Biochemist: The target is the iron-sulfur cluster assembly accessory protein HemY: MLDQNFTITQNAEHKIKELLVTEAPESRFRIRVLGGGCSGFKYDYKFDSNLAKTDKFFADGLVVIDELSLTLLMNSILDYHEDLGGAGFIVKNPNTSAKCGCGNSFSI

The starting nanobody, numbered sequentially along its chain, is: EVQLVESGGGVVQPGGSLRLSCVASRITVSRVRMAWYRQTPGNQRDWLATIFSGGLTSYADSVKGRFTVSRDNAKNTVYLQMNSLRPEDTALYYCRDLAYLYWGQGTLVTVSS

Co-folded model of the target and the binder:
């Protein structure tokens, strides 16, 4: 079955685990695709202890994405980088052509 | 389908120690977050401690410094070491996996003189 269409790098997984230590016990890293911005969509990241019926799980339950958002994130890769220019999560999404995939530096 | 079986509960004097075990089936404890909760009659289950897949741990303020969560990956078992026990620690103690949200059946700890 082809239901593993979203990939999380070791860097992202490690950072999520670090951040989760200070969150509510049942929190997961939620990724959403919201309307807005110059290209029509933006990524939203939050820690969330609530679940919805359409939620899909990744990285052994560390990451949750609702089904609607997942349709826009198919074949994407969640990464995390940290350098002198900044730190943040980045979504590398093949469904968006020339857009910058800067993750948390993504402007709307 | 995941099964979690707690053991090691019993009666202990105030100031005493007890170690609880949680043996897991159909889940690998080293790959997911595992947690301990406790419940007194008429109350919701209170979170106590979590052990992450990488070995990091987190504790509720009420037990920090007295309780230690650990695991043995070869036995697929999570432990809760409880020291300096108090009468208010009397409760039914549960193991939970935080990936698929299964509960064990619980093990009773009674702290009384």

How does it sit?

Structural biologist: The prediction finds no convincing placement for it. All structures and binding effects here are calculated, and experiments would have to confirm them.

Biochemist: What does S58A+L98I do in the first round?

Structural biologist: It is expected to enhance affinity. A pose emerges, with A58 in CDR2 grazing the target's V21. In CDR3, I98 rests against target E26 and hydrogen-bonds through its backbone to R28. Neither substitution can be credited alone, but the pair becomes the parent, the design later substitutions build on.

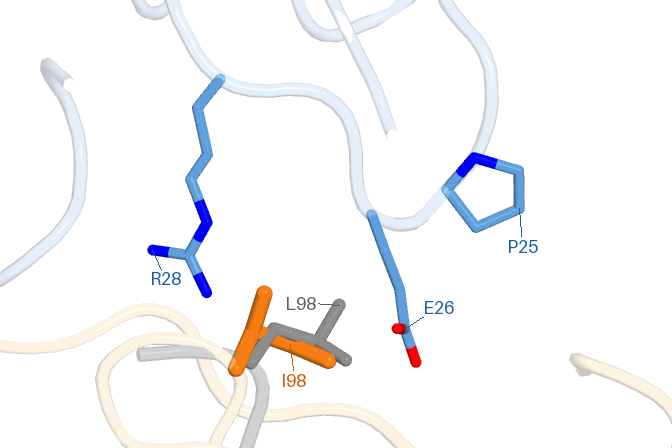
L98I near target P25, E26 and R28, with the old side chain gray, the new one orange and target residues blue. Here and below, any dashes link polar atoms that lie close in one sampled model; the text follows the consensus of the predictions, so the two can differ.

Biochemist: And F52L+G54R+L56I, all in CDR2?

Structural biologist: Predicted affinity decreases sharply, and the pose becomes unreliable. In the parent, F52 lies against K17, L20 and V21 of a target helix, L56 against K17, E18 and V21, and G54 brushes K17. Reshaping that hydrophobic cover or putting arginine near lysine could each be costly.

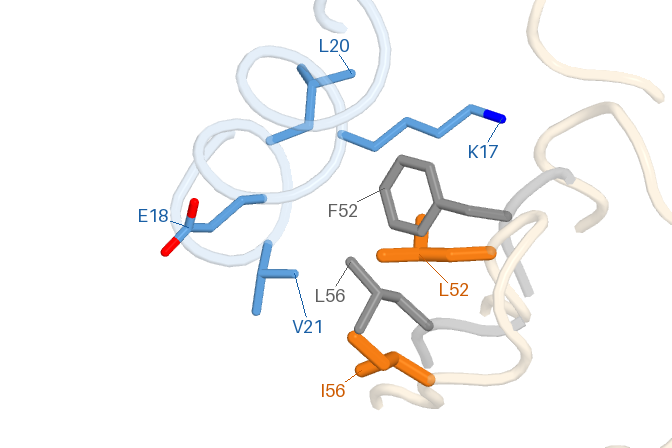
L56I and F52L with target K17, E18, L20 and V21.

Biochemist: What about T28D+T57L+A99Y?

Structural biologist: The modelled interface improves, making this the parent. Y99 keeps alanine's backbone hydrogen bond to target R28 and adds packing against F57, D60 and G61. Binder S53 gains a backbone hydrogen bond to K17, while I98 leaves E26. Neither D28 nor L57 contacts the target steadily, so the aromatic ring is the likeliest contributor, though it isn't isolated.

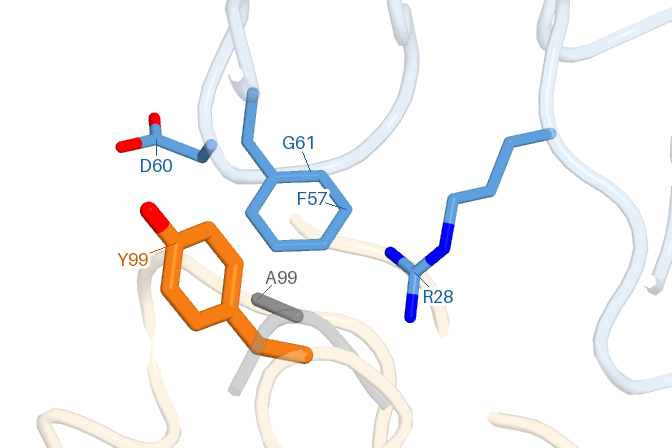
A99Y with target R28, F57, D60 and G61.

Biochemist: How does G54Q fare?

Structural biologist: It ranks worse. Glutamine hydrogen-bonds to target K17, which glycine only skimmed, but S53's backbone bond to K17 and L56's packing on V21 disappear. The new bond apparently comes at the expense of the loop's fit.

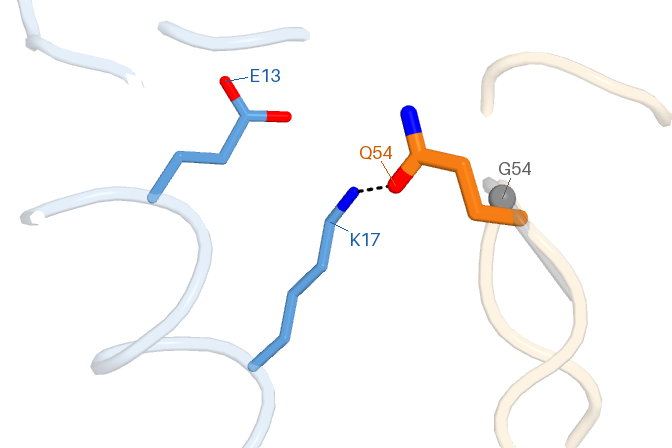
G54Q with target E13 and K17.

Biochemist: What happens with R33P+R96H+L101H?

Structural biologist: They are predicted to destabilize the complex severely, leaving no dependable pose. The parent's R33, in CDR1, hydrogen-bonds to the backbone of target P25 and S27 and packs against L62. R96 forms a salt bridge with E26, while L101 only grazes E26, R28 and L51. Losing the arginines probably matters most.

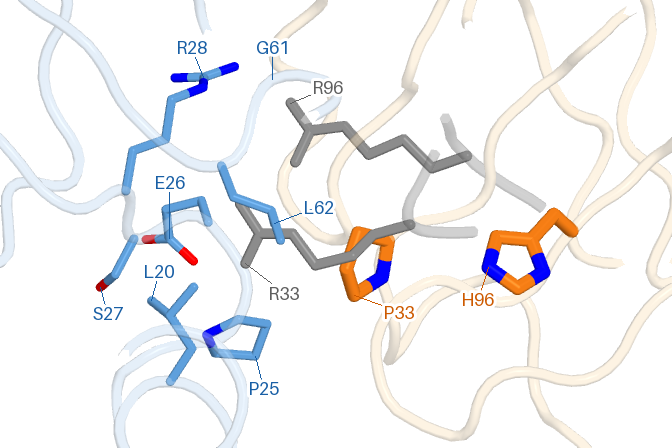
R33P and R96H with target L20, P25, E26, S27, R28, G61 and L62.

Biochemist: And R33Y+F52L+Y99N?

Structural biologist: That ranks far worse, with no trustworthy placement. It alters R33's hydrogen-bonding group, F52's ring on the target helix and Y99's ring by F57 all at once, so their costs can't be separated.

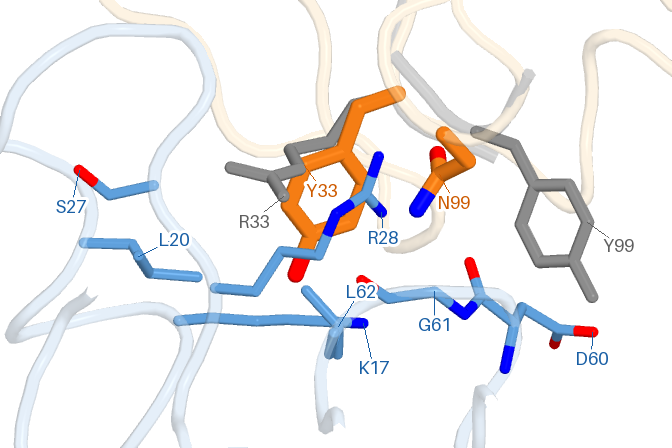
R33Y and Y99N laid onto the parent's pose, with target K17, L20, S27, R28, D60, G61 and L62.

Biochemist: What does R33P do alone?

Structural biologist: Predicted affinity decreases steeply, and this substitution suffices to unsettle the pose. Proline can't donate arginine's hydrogen bonds to the target backbone, and it may also distort the binder's own.

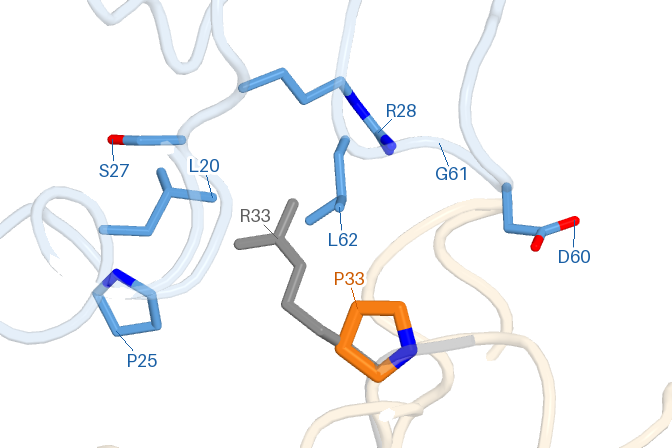
R33P laid onto the parent's pose, with target L20, P25, S27, R28, D60, G61 and L62.

Biochemist: And R33D?

Structural biologist: The modelled interface deteriorates badly, again without a credible pose. R33 sits near the target's like-charged R28, so an acid might seem attractive. But aspartate is short and can't donate to backbone carbonyls. Arginine's reach and hydrogen bonds seem to outweigh the repulsion.

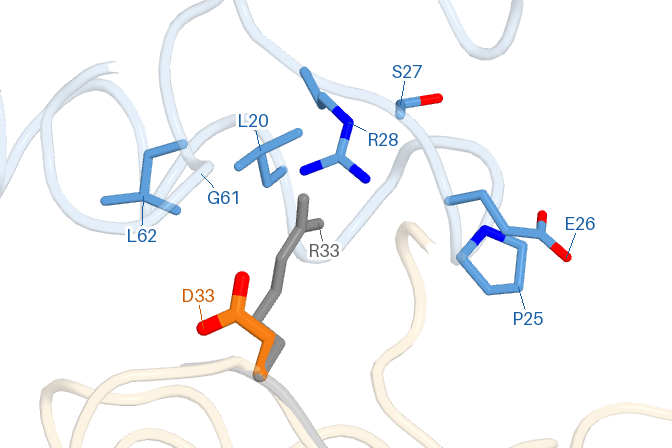
R33D laid onto the parent's pose, with target L20, P25, E26, S27, R28, G61 and L62.

Biochemist: How about L56H?

Structural biologist: It is expected to reduce affinity greatly, and the placement becomes uncertain. Leucine lies against target K17 and V21. A flat, polar imidazole is presumably a poor match for valine and lysine's hydrocarbon stem.

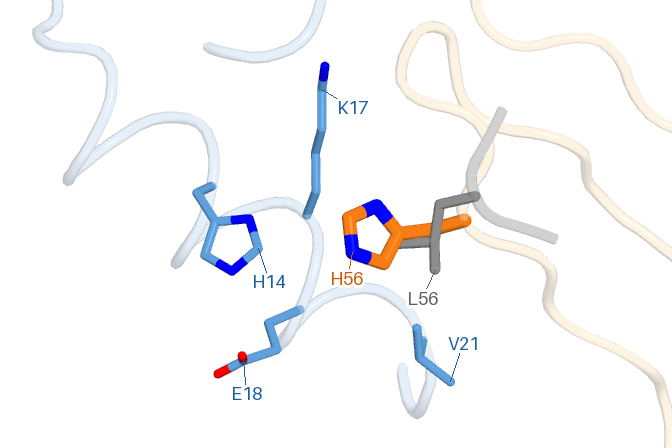
L56H with target H14, K17, E18 and V21.

Biochemist: What comes of I98Q+Y99R?

Structural biologist: The pair ranks worse. Q98 retains the backbone bond to target R28. R99 still meets F57 and D60, but loses tyrosine's G61 contact and its backbone bond to R28. Binder Y37 gains packing on E26, and F52 on L62, apparently without compensating.

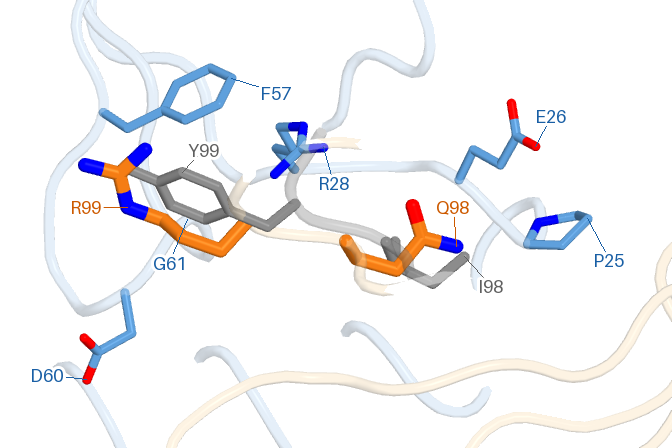
Y99R and I98Q with target P25, E26, R28, F57, D60 and G61.

Biochemist: And L56F?

Structural biologist: It is predicted to destabilize the complex substantially. Phenylalanine keeps leucine's contact with target V21 but loses K17, and binder Y37's hydrogen bond to E26 goes too. With histidine also disfavored, shape seems to matter here as well as hydrophobicity.

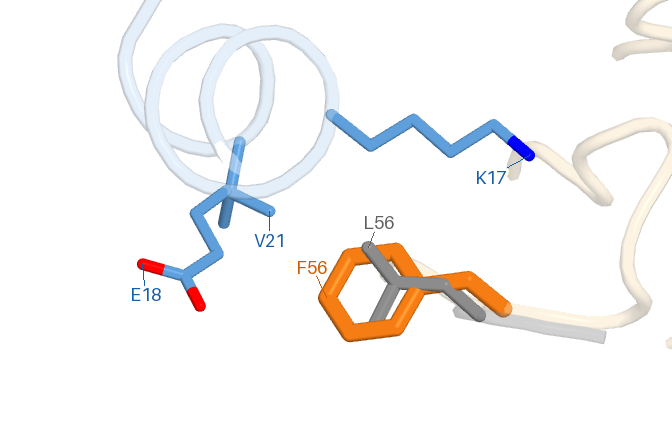
L56F with target K17, E18 and V21.

Biochemist: What about F52G+L56Q+L101F?

Structural biologist: Predicted affinity decreases markedly, with no reliable pose. Glycine removes the ring covering target K17, L20 and V21, and glutamine makes the neighboring contact polar. Those changes could explain the result, leaving the effect of the peripheral F101 unknown.

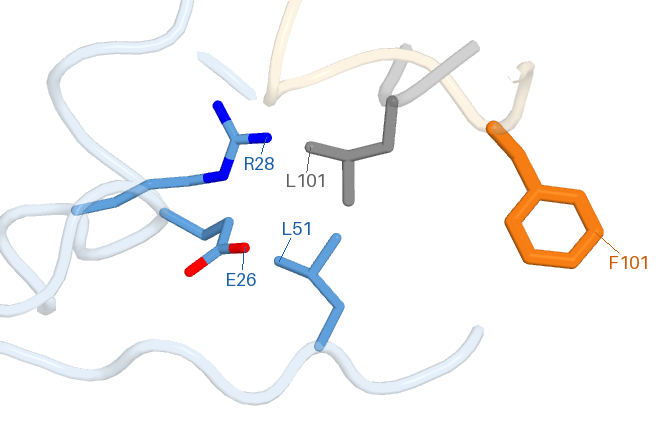
L101F laid onto the parent's pose, with target E26, R28 and L51.

Biochemist: What does I98L do?

Structural biologist: It is expected to enhance affinity, so the original leucine returns in the new parent. Both residues make the backbone bond to target R28, and binder Y37 actually loses its hydrogen bond to E26, so the contacts don't explain the gain. A substitution from a favorable pair needn't be the best choice in a later design.

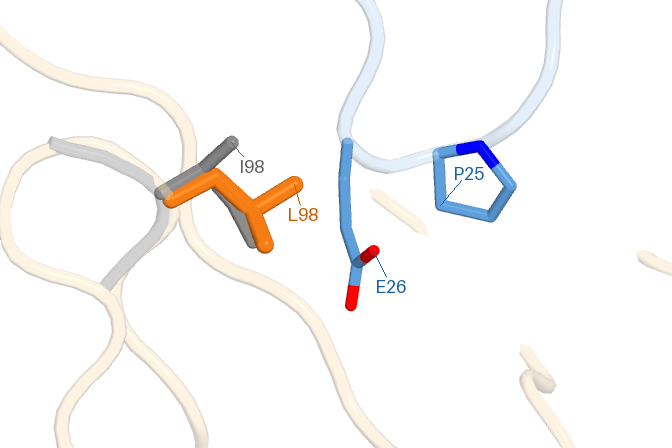
I98L with target P25 and E26.

Biochemist: How does R31S fare in CDR1?

Structural biologist: The modelled interface deteriorates. Arginine packs against target D60 and forms a salt bridge with it, whereas serine hardly reaches it. Binder F52 picks up L62, but that seems insufficient to replace the charge pair.

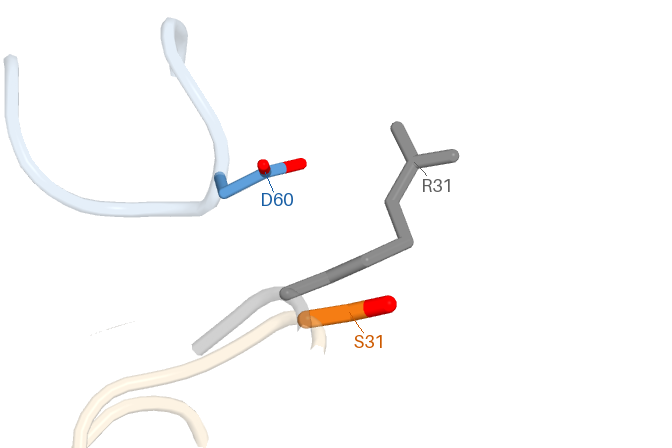
R31S with target D60.

Biochemist: And T50P+L56F+Y99W?

Structural biologist: This ranks far worse and can't be placed with confidence. T50 had no lasting target contact, though proline could disturb the fold. Tryptophan may crowd tyrosine's spot by target F57, D60 and G61. However, L56F was already strongly disfavored alone, so we learn little about the others.

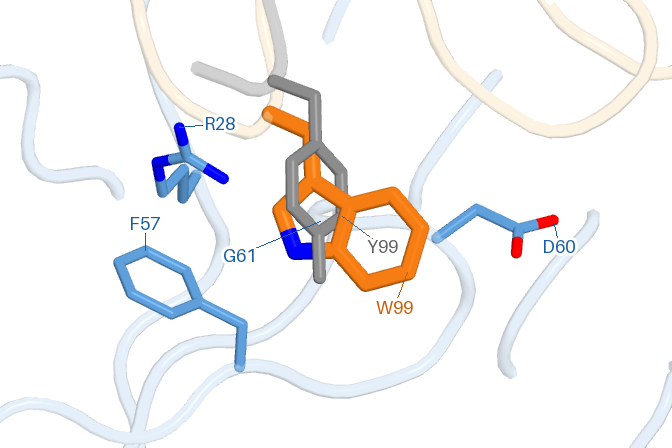
Y99W with target R28, F57, D60 and G61.

Biochemist: What about R96S?

Structural biologist: It is expected to reduce affinity. Arginine's packing and salt bridge with target E26 vanish, and serine makes no consistent contact. Binder Y37 regains its hydrogen bond to E26, apparently a poor replacement for the ion pair.

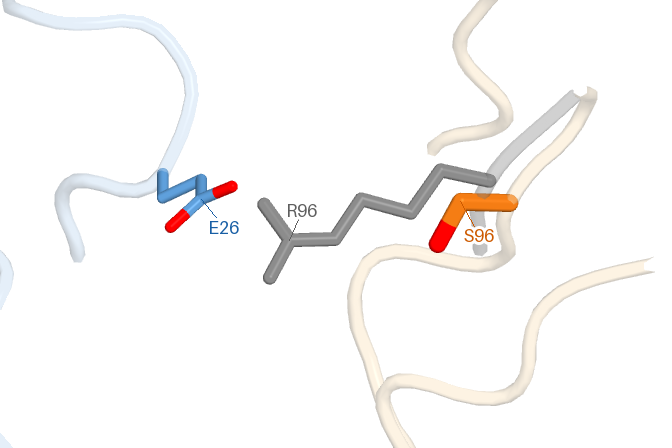
R96S with target E26.

Biochemist: Which design comes out best overall?

Structural biologist: The parent from round thirteen, carrying T28D+T57L+S58A+A99Y. It ranks far better than the start, with a moderately confident predicted interface. Its sequence is: EVQLVESGGGVVQPGGSLRLSCVASRIDVSRVRMAWYRQTPGNQRDWLATIFSGGLLAYADSVKGRFTVSRDNAKNTVYLQMNSLRPEDTALYYCRDLYYLYWGQGTLVTVSS

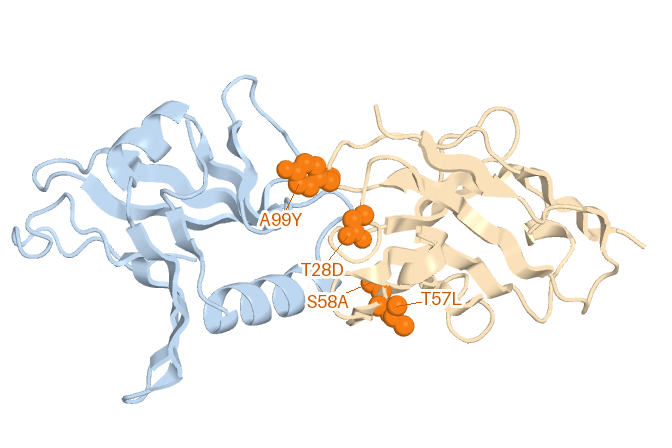
The final complex, with the target pale blue, the binder pale orange and side chains that differ from the start as orange spheres.

Biochemist: So what does this target want from a binder?

Structural biologist: The predictions favor well-fitted hydrophobic cover for its helix around K17, L20 and V21. The binder supplies that with L56 and F52, though F52 was never changed alone, while S53 hydrogen-bonds to K17 and G54 stays small.

They also favor long, positive side chains on the binder: R31 for target D60, R96 for E26, and especially R33 for the backbone of P25 and S27. Framework W47 rests on P25. In CDR3, L98 and Y99 hydrogen-bond through their backbones to target R28, and the tyrosine ring covers F57, D60 and G61.

The models argue against shortening those arginines, putting rings at binder position 56, or adding a hydrogen bond that displaces neighboring contacts.